A phenylalanine on a strand, next to a helix bearing lysines and isoleucines, marked this site on a universal stress protein family member from Bacillaceae. The binder was a nanobody (VHH), numbered here sequentially along its chain. All structures were computed, and every effect on binding was judged from a model's assessment of the predicted interface, without measurement.

Target sequence: MFNKILLATDGSNDSFYAAERTVELAQANSKVEVHVIHVADHAKAKTSALQYWNSSTKLKRIEKVKPIIELLQKHEIPYQFHYLQGDPGPEIVKFANNHHFDLVMIGSKGKNKLQELVLGSVSHKVAKRVQSPVMIVKSNAKQRTTNPVPFPESQSATK

Starting nanobody: EVQLLESGGGEVQPGGSLRLSCAASGFTFRISAMSWYRQAPGKQREWVSTITSGGSTNYAESVKGRFTISRDNAKNTLYLQMSSLRAEDTAVYYCATSLTNDDVRDEDFVLYWGQGTLVTVKP

Predicted starting complex, target first:
Amino acid sequence: MFNKILLATDGSNDSFYAAERTVELAQANSKVEVHVIHVADHAKAKTSALQYWNSSTKLKRIEKVKPIIELLQKHEIPYQFHYLQGDPGPEIVKFANNHHFDLVMIGSKGKNKLQELVLGSVSHKVAKRVQSPVMIVKSNAKQRTTNPVPFPESQSATK
Amino acid sequence: EVQLLESGGGEVQPGGSLRLSCAASGFTFRISAMSWYRQAPGKQREWVSTITSGGSTNYAESVKGRFTISRDNAKNTLYLQMSSLRAEDTAVYYCATSLTNDDVRDEDFVLYWGQGTLVTVKP
Repeated sequence: MFNKILLATDGSNDSFYAAERTVELAQANSKVEVHVIHVADHAKAKTSALQYWNSSTKLKRIEKVKPIIELLQKHEIPYQFHYLQGDPGPEIVKFANNHHFDLVMIGSKGKNKLQELVLGSVSHKVAKRVQSPVMIVKSNAKQRTTNPVPFPESQSATK
Repeated sequence: EVQLLESGGGEVQPGGSLRLSCAASGFTFRISAMSWYRQAPGKQREWVSTITSGGSTNYAESVKGRFTISRDNAKNTLYLQMSSLRAEDTAVYYCATSLTNDDVRDEDFVLYWGQGTLVTVKP
């Protein structure tokens, strides 16, 4: 059973679907310790002038993750939130490996129905380099339009 | 809908005391870190105090020893007991929830703000 879960989020729809799966896991086991990590892209902070933009940029990023925190609040899931600055892939990998999570949850970054199988660069790095199990949650942008195929009828155990 | 409704502000003499209250609704109060911020006329809003969901407290150096933050999870209410008030404490005081449960003192991490309650310490 997964007891210590890291949810990585950039505020995208895919990360919201990953948050929903995280809620389901936490509801199934009340001992689950949930951590949420958001890494702000430090490429925009390469100059000293960006130091004065940090408040405005941080506010925009806080608004991106707000729906995920509201989801956790709605379902009464205790959590710890981690705001980091840097390159998202490497920072998530470093954080996950240093803190020994049982499971890392991340969205796939699917952009459309035809590209749903394309793994985003951050999700690829996380899946490749994180030492714990990783669950990649796909976008629900593609709606199922066909009925599920039923399983074959079980054979009777009697003759 | 989230609501944070502050009350208890008013005028007070130097050295006096006030107790601020913040009634919270629309979110799960007991698992949230709660903070007080204040904004003096013509100044930027500043952090005053935080209480975590587990009850750990921290204070700005300017109010340490004079202010006490507390919470009542059964009533979904945050409190700030202010003592030994000074003219420099005159400000609008805001109840706030934080995105993080850590001791983060940056207002950019506030999810929800109250409307504020005015505290005036007479010169």

In the starting model, the nanobody's CDR1 gathered around target Gln73, Glu76 and Pro78. Its CDR3 spanned the target's helix from Lys58 to Glu70 and the strand carrying that phenylalanine, Phe81. Every substitution was made in the nanobody, on the current lead.

Round 1 combined p.Asp108Leu and p.Leu111Asp in CDR3, and ranked far worse than the start. Binder Asp108 had rested against target Lys58, and Leu111 against target Lys66. The variant could not be placed reliably, so neither substitution could be singled out.

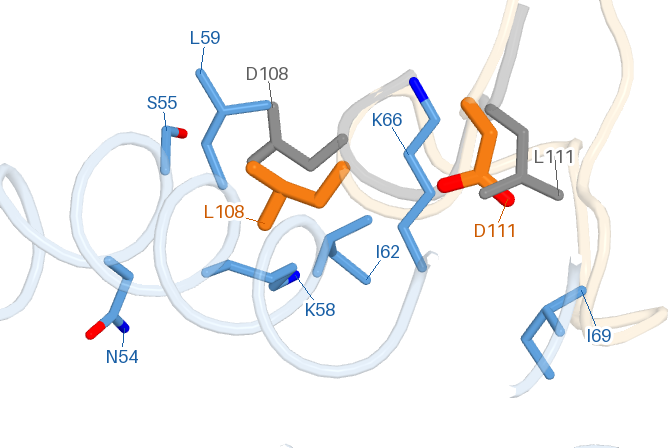
p.Asp108Leu and p.Leu111Asp overlaid on the earlier pose near target Lys58 and Lys66, with old side chains gray, new ones orange and target residues blue. These views use one predicted model apiece and draw its polar contacts as dashes; a bond that most other predictions lack is treated as absent in the text.

In round 2, p.Gly54Asp and p.Thr100Ser left the ranking about level. Position 54, in CDR2, made no lasting contact either way. Binder Thr100 had lain against target Phe81 and hydrogen-bonded to its backbone, whereas serine, a methyl group smaller, only grazed it. Binder Leu99 also left target Ile62, yet these losses seemed tolerable.

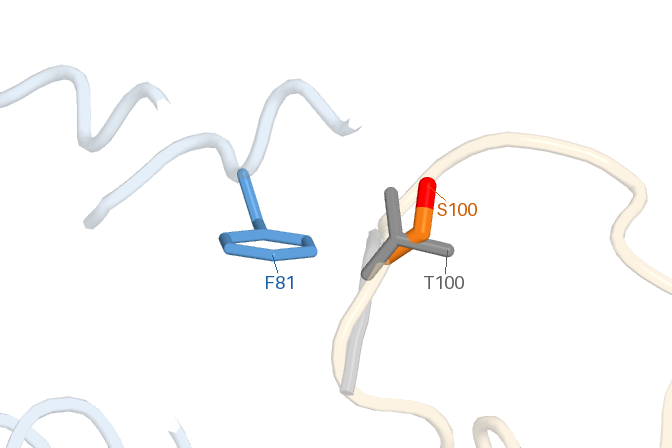
p.Thr100Ser beside target Phe81.

Round 3, p.Phe109Trp with p.Tyr112Lys, was strongly disfavored by the calculation. Binder Phe109 had nestled among target Lys58, Ile62 and Tyr83, while Tyr112 had touched target Lys66 and hydrogen-bonded to Glu70. No dependable pose emerged. The larger indole may have crowded its niche, or lysine may have been a poor replacement for the phenol.

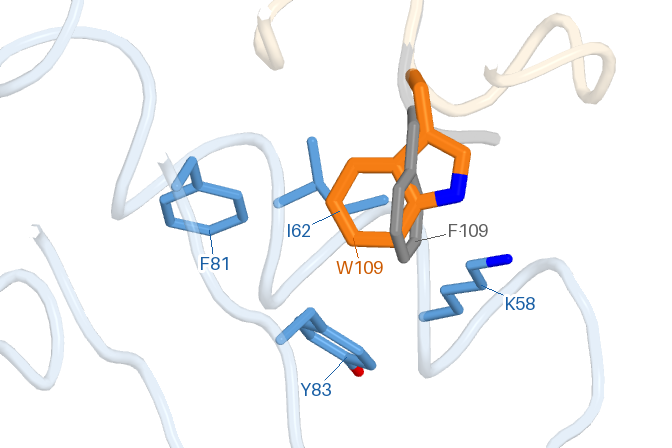
p.Phe109Trp among target Lys58, Ile62, Phe81 and Tyr83.

Round 4 brought p.Ile31Arg and p.Asp102Leu, with little change in rank. In CDR1, Ile31 had contacted target Gln73, Glu76 and Pro78; arginine kept only Pro78. Binder Leu102 settled against target Phe81, which aspartate had merely brushed. The pose shifted, with binder Leu99 trading target Ile62 and Phe81 for Gln73, so gains and losses may have cancelled.

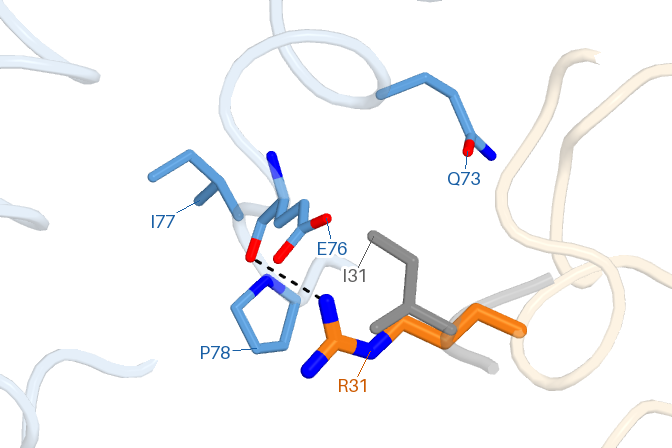
p.Ile31Arg near target Gln73, Glu76 and Pro78.

With p.Asn101Glu and p.Asp108Ser in round 5, the modelled interface improved, and this pair became part of the current lead. Binder position 101 lost its hydrogen bond to the backbone of target Tyr79. Position 108 went from leaning on target Lys58 to skimming Lys58, Leu59 and Ile62. These sparser contacts did not explain the gain.

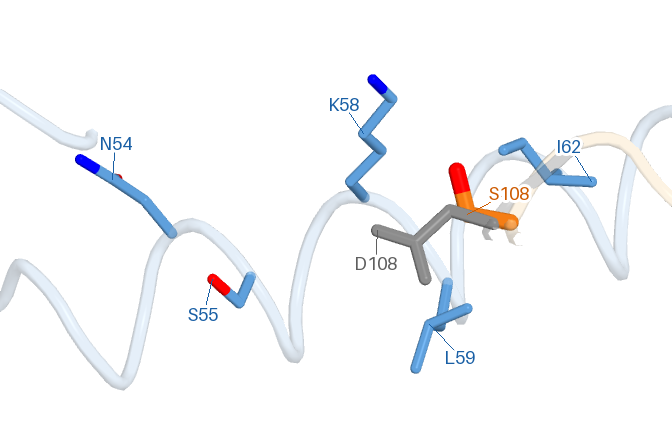
p.Asp108Ser near target Lys58, Leu59 and Ile62.

Round 6, p.Asp103Asn plus p.Val104Pro, came out ahead in the prediction, and both were kept. Neither CDR3 position held a steady target contact before or after. Proline restricts the backbone and asparagine removes a negative charge, so loop shape or electrostatics may have contributed.

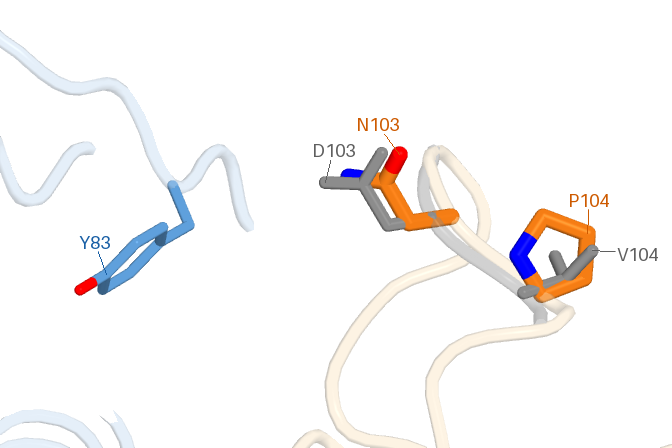
p.Asp103Asn and p.Val104Pro with target Tyr83.

In round 7, p.Ile31Glu and p.Ser98Asp made the modelled interface deteriorate sharply. Binder Ile31 had lain against target Gln73, Glu76 and Pro78, and Ser98 had just reached target Tyr79. The variant had no trustworthy pose. Repulsion from target Glu76 was plausible, although either new carboxylate could have been responsible.

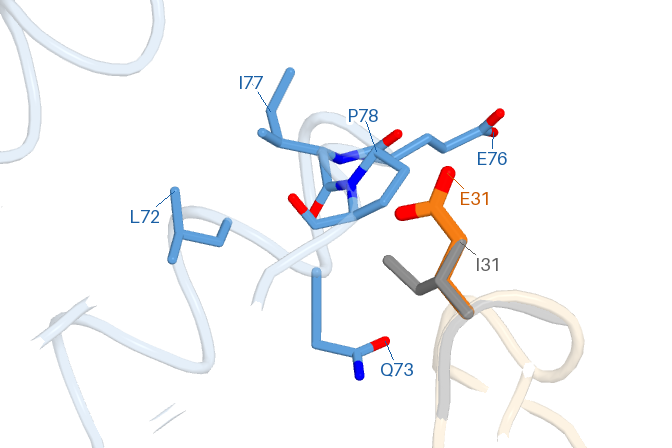
p.Ile31Glu overlaid on the earlier pose near target Gln73, Glu76 and Pro78.

Round 8 tested p.Ser53Thr alone, which ranked better and was carried forward. This CDR2 position had no stable target contact with either side chain, leaving the benefit of the added methyl group unexplained.

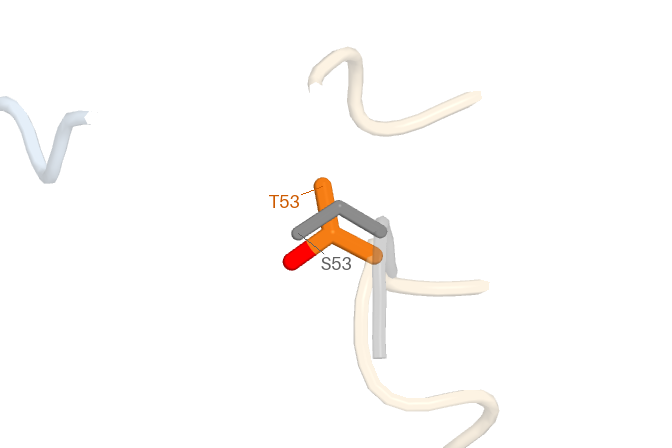
p.Ser53Thr, with no target residue close enough to draw.

Round 9 paired p.Ile31Tyr with p.Asp106Tyr and fell far behind in the prediction. Binder Ile31 had fitted against target Gln73, Glu76, Ile77 and Pro78, and Asp106 had formed a salt bridge with target Lys58. With no reliable pose, crowding in CDR1 and loss of the charge pair both remained possible causes.

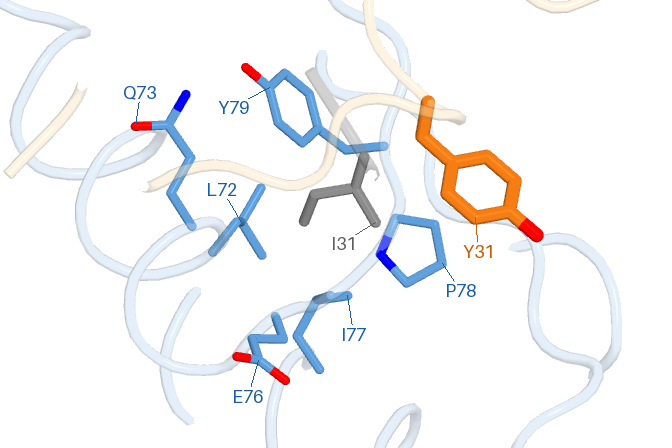
p.Ile31Tyr near target Gln73, Glu76, Ile77 and Pro78.

In round 10, p.Ser108Leu and p.Leu111Asp ranked far worse. Binder Leu108 made fuller contact with target Leu59 than serine had. Position 111, formerly lying along target Lys66 and Glu70, now formed a salt bridge with Lys66. However, the pose moved: binder Leu99 left target Lys66 and Ile69, and Thr100 lost its hydrogen bond to target Phe81. The new contacts apparently could not compensate.

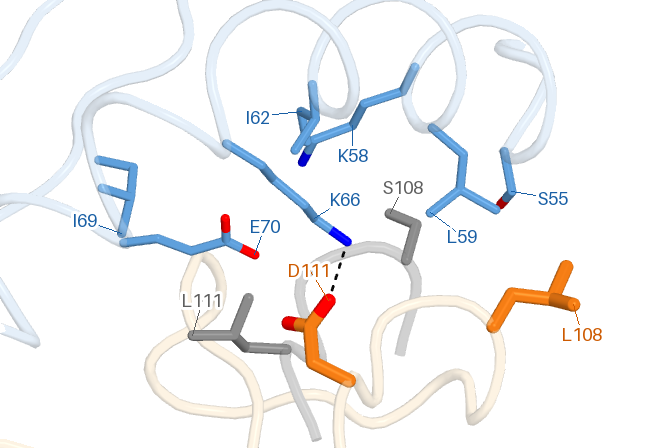
p.Leu111Asp and p.Ser108Leu along target Leu59, Lys66 and Glu70.

Round 11 isolated p.Ser108Leu, and the calculation showed no real preference. Leucine pressed against target Lys58 and Leu59, which serine had only skimmed, but was not kept. This pointed to p.Leu111Asp as the liability in round 10, perhaps because leucine suited the aliphatic stems of target Lys66 and Glu70, while aspartate brought like charge near the latter.

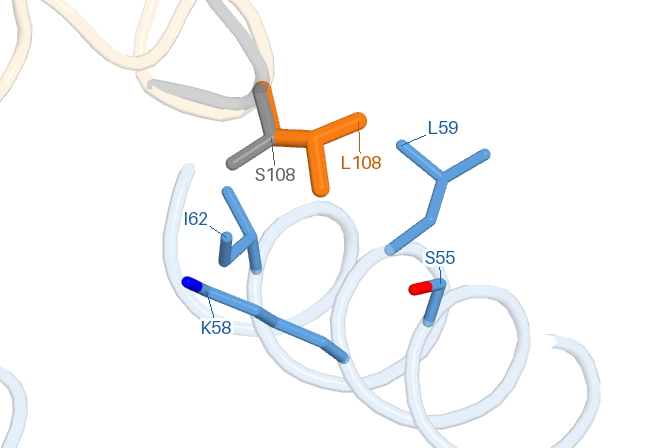
p.Ser108Leu beside target Lys58 and Leu59.

Round 12, p.Asn58Lys with p.Ser108Leu, finished roughly even with the current lead. The binder's position 58, in CDR2, made no persistent contact as either residue. Binder Leu108 leaned on the target's Lys58, again without a predicted benefit.

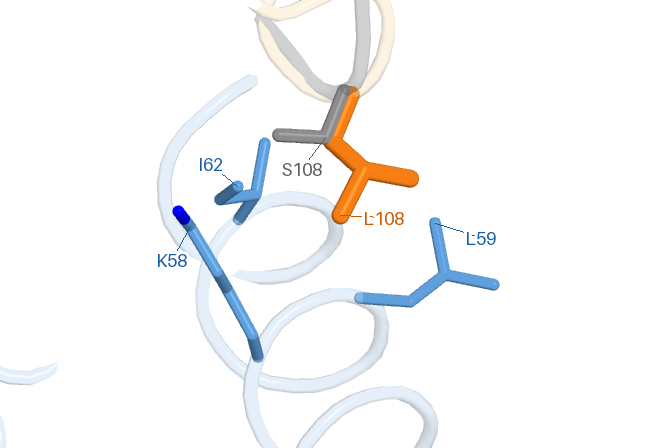
p.Ser108Leu near target Lys58, Leu59 and Ile62.

In round 13, p.Ser108Leu and p.Tyr112Lys were heavily disfavored by the calculation. Binder Leu108 reached target Ser55, Lys58 and Leu59, but Lys112 lost tyrosine's hydrogen bond to target Glu70 and found no steady partner. CDR1 also loosened around target Gln73. Since p.Ser108Leu alone had been neutral, p.Tyr112Lys was the likely cause, despite offering a charge complementary to that glutamate.

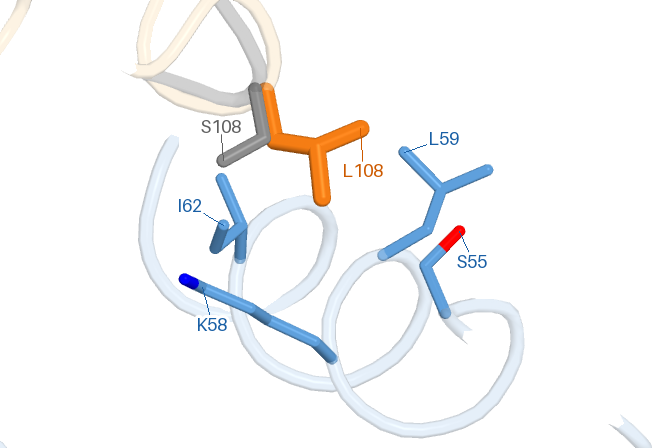
p.Ser108Leu with target Ser55, Lys58 and Leu59.

Round 14 joined p.Gly54Asp to p.Leu111Asp, and the modelled interface deteriorated severely. Binder Gly54 had lacked a steady partner, whereas Leu111 had covered target Lys66 and Glu70. No credible pose remained. As p.Gly54Asp had been tolerated in round 2, suspicion again fell on Asp111.

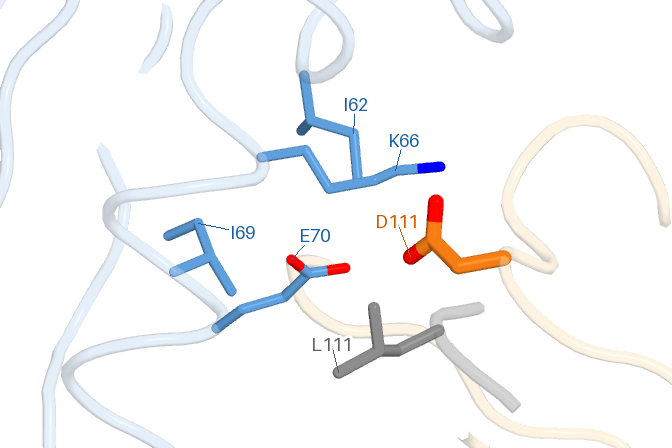
p.Leu111Asp near target Lys66, Ile69 and Glu70.

After p.Leu99Ile and p.Val110Trp in round 15, the ranking was essentially unchanged. Binder position 99 kept target Ile69 and exchanged Lys66 for Phe81. Position 110 hydrogen-bonded to target Lys66 through its own backbone in both designs, which may explain why a much larger side chain was tolerated.

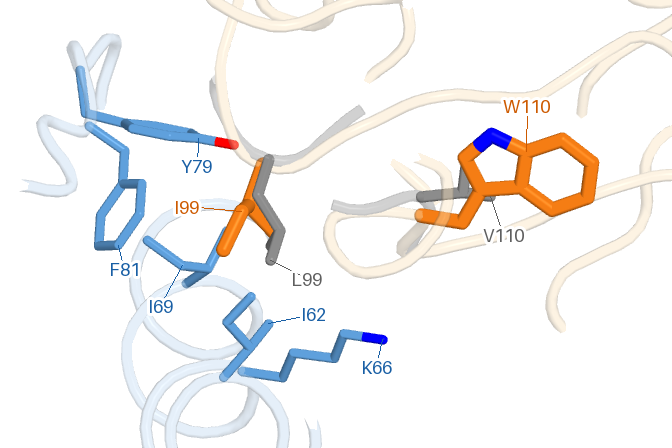
p.Leu99Ile and p.Val110Trp near target Lys66, Ile69 and Phe81.

Round 16, p.Glu101Arg with p.Ser108Thr, came out behind in the prediction. Binder Arg101 hydrogen-bonded to target Gln80, which glutamate had scarcely reached, while Thr108 brushed target Lys58 and Ile62 but no longer Leu59. Binder Leu99 swapped target Lys66 for Phe81. These contacts offered no clear reason for the decline.

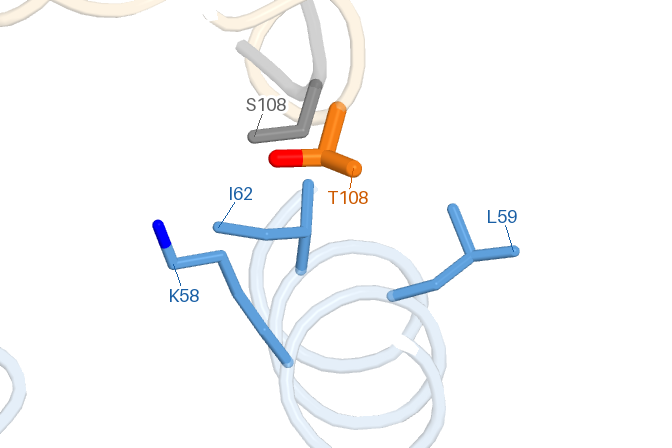
p.Ser108Thr beside target Lys58, Leu59 and Ile62.

The best design overall was the lead from round 8, carrying p.Ser53Thr, p.Asn101Glu, p.Asp103Asn, p.Val104Pro and p.Asp108Ser. It ranked far better than the start, and its interface was predicted with moderate confidence.

Final nanobody: EVQLLESGGGEVQPGGSLRLSCAASGFTFRISAMSWYRQAPGKQREWVSTITTGGSTNYAESVKGRFTISRDNAKNTLYLQMSSLRAEDTAVYYCATSLTEDNPRDESFVLYWGQGTLVTVKP

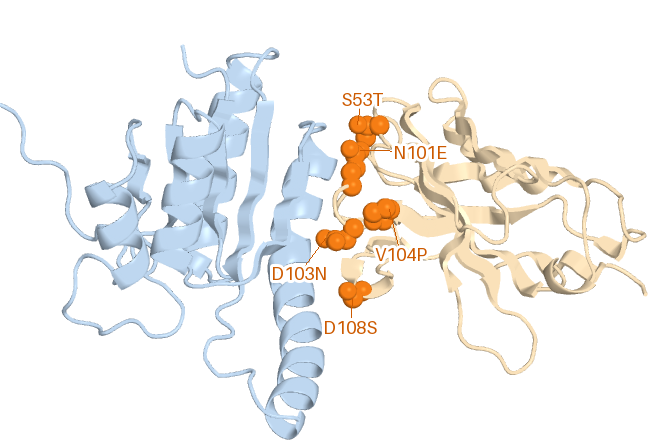
The final complex, with the target pale blue, the binder pale orange and side chains that differ from the start as orange spheres.

The predictions favored keeping the main contacts while adjusting peripheral loop positions. In CDR1, small polar Thr28 and Ser32 hydrogen-bonded to target Gln73, Arg30 paired with target Glu76, and aliphatic Ile31 lay against target Pro78. In CDR3, Thr100 and Asp102 hydrogen-bonded to the target strand at Phe81 and His82, and acidic Asp106 met target Lys58. The target helix was covered by the binder's aliphatic Leu99 and Leu111 and aromatic Phe109, with hydrogen bonds from the Val110 backbone to target Lys66 and from Tyr112 to target Glu70.

The clearest things to avoid were aspartate at binder position 111 and lysine at 112. Glutamate or tyrosine at 31, aspartate at 98, tyrosine at 106 and tryptophan at 109 were suspect, though each was tried only in a pair. Extra bulk at 108 brought no predicted gain, and the calculations preferred leucine at 111 and tyrosine at 112 to side chains that simply matched the target's nearby charges.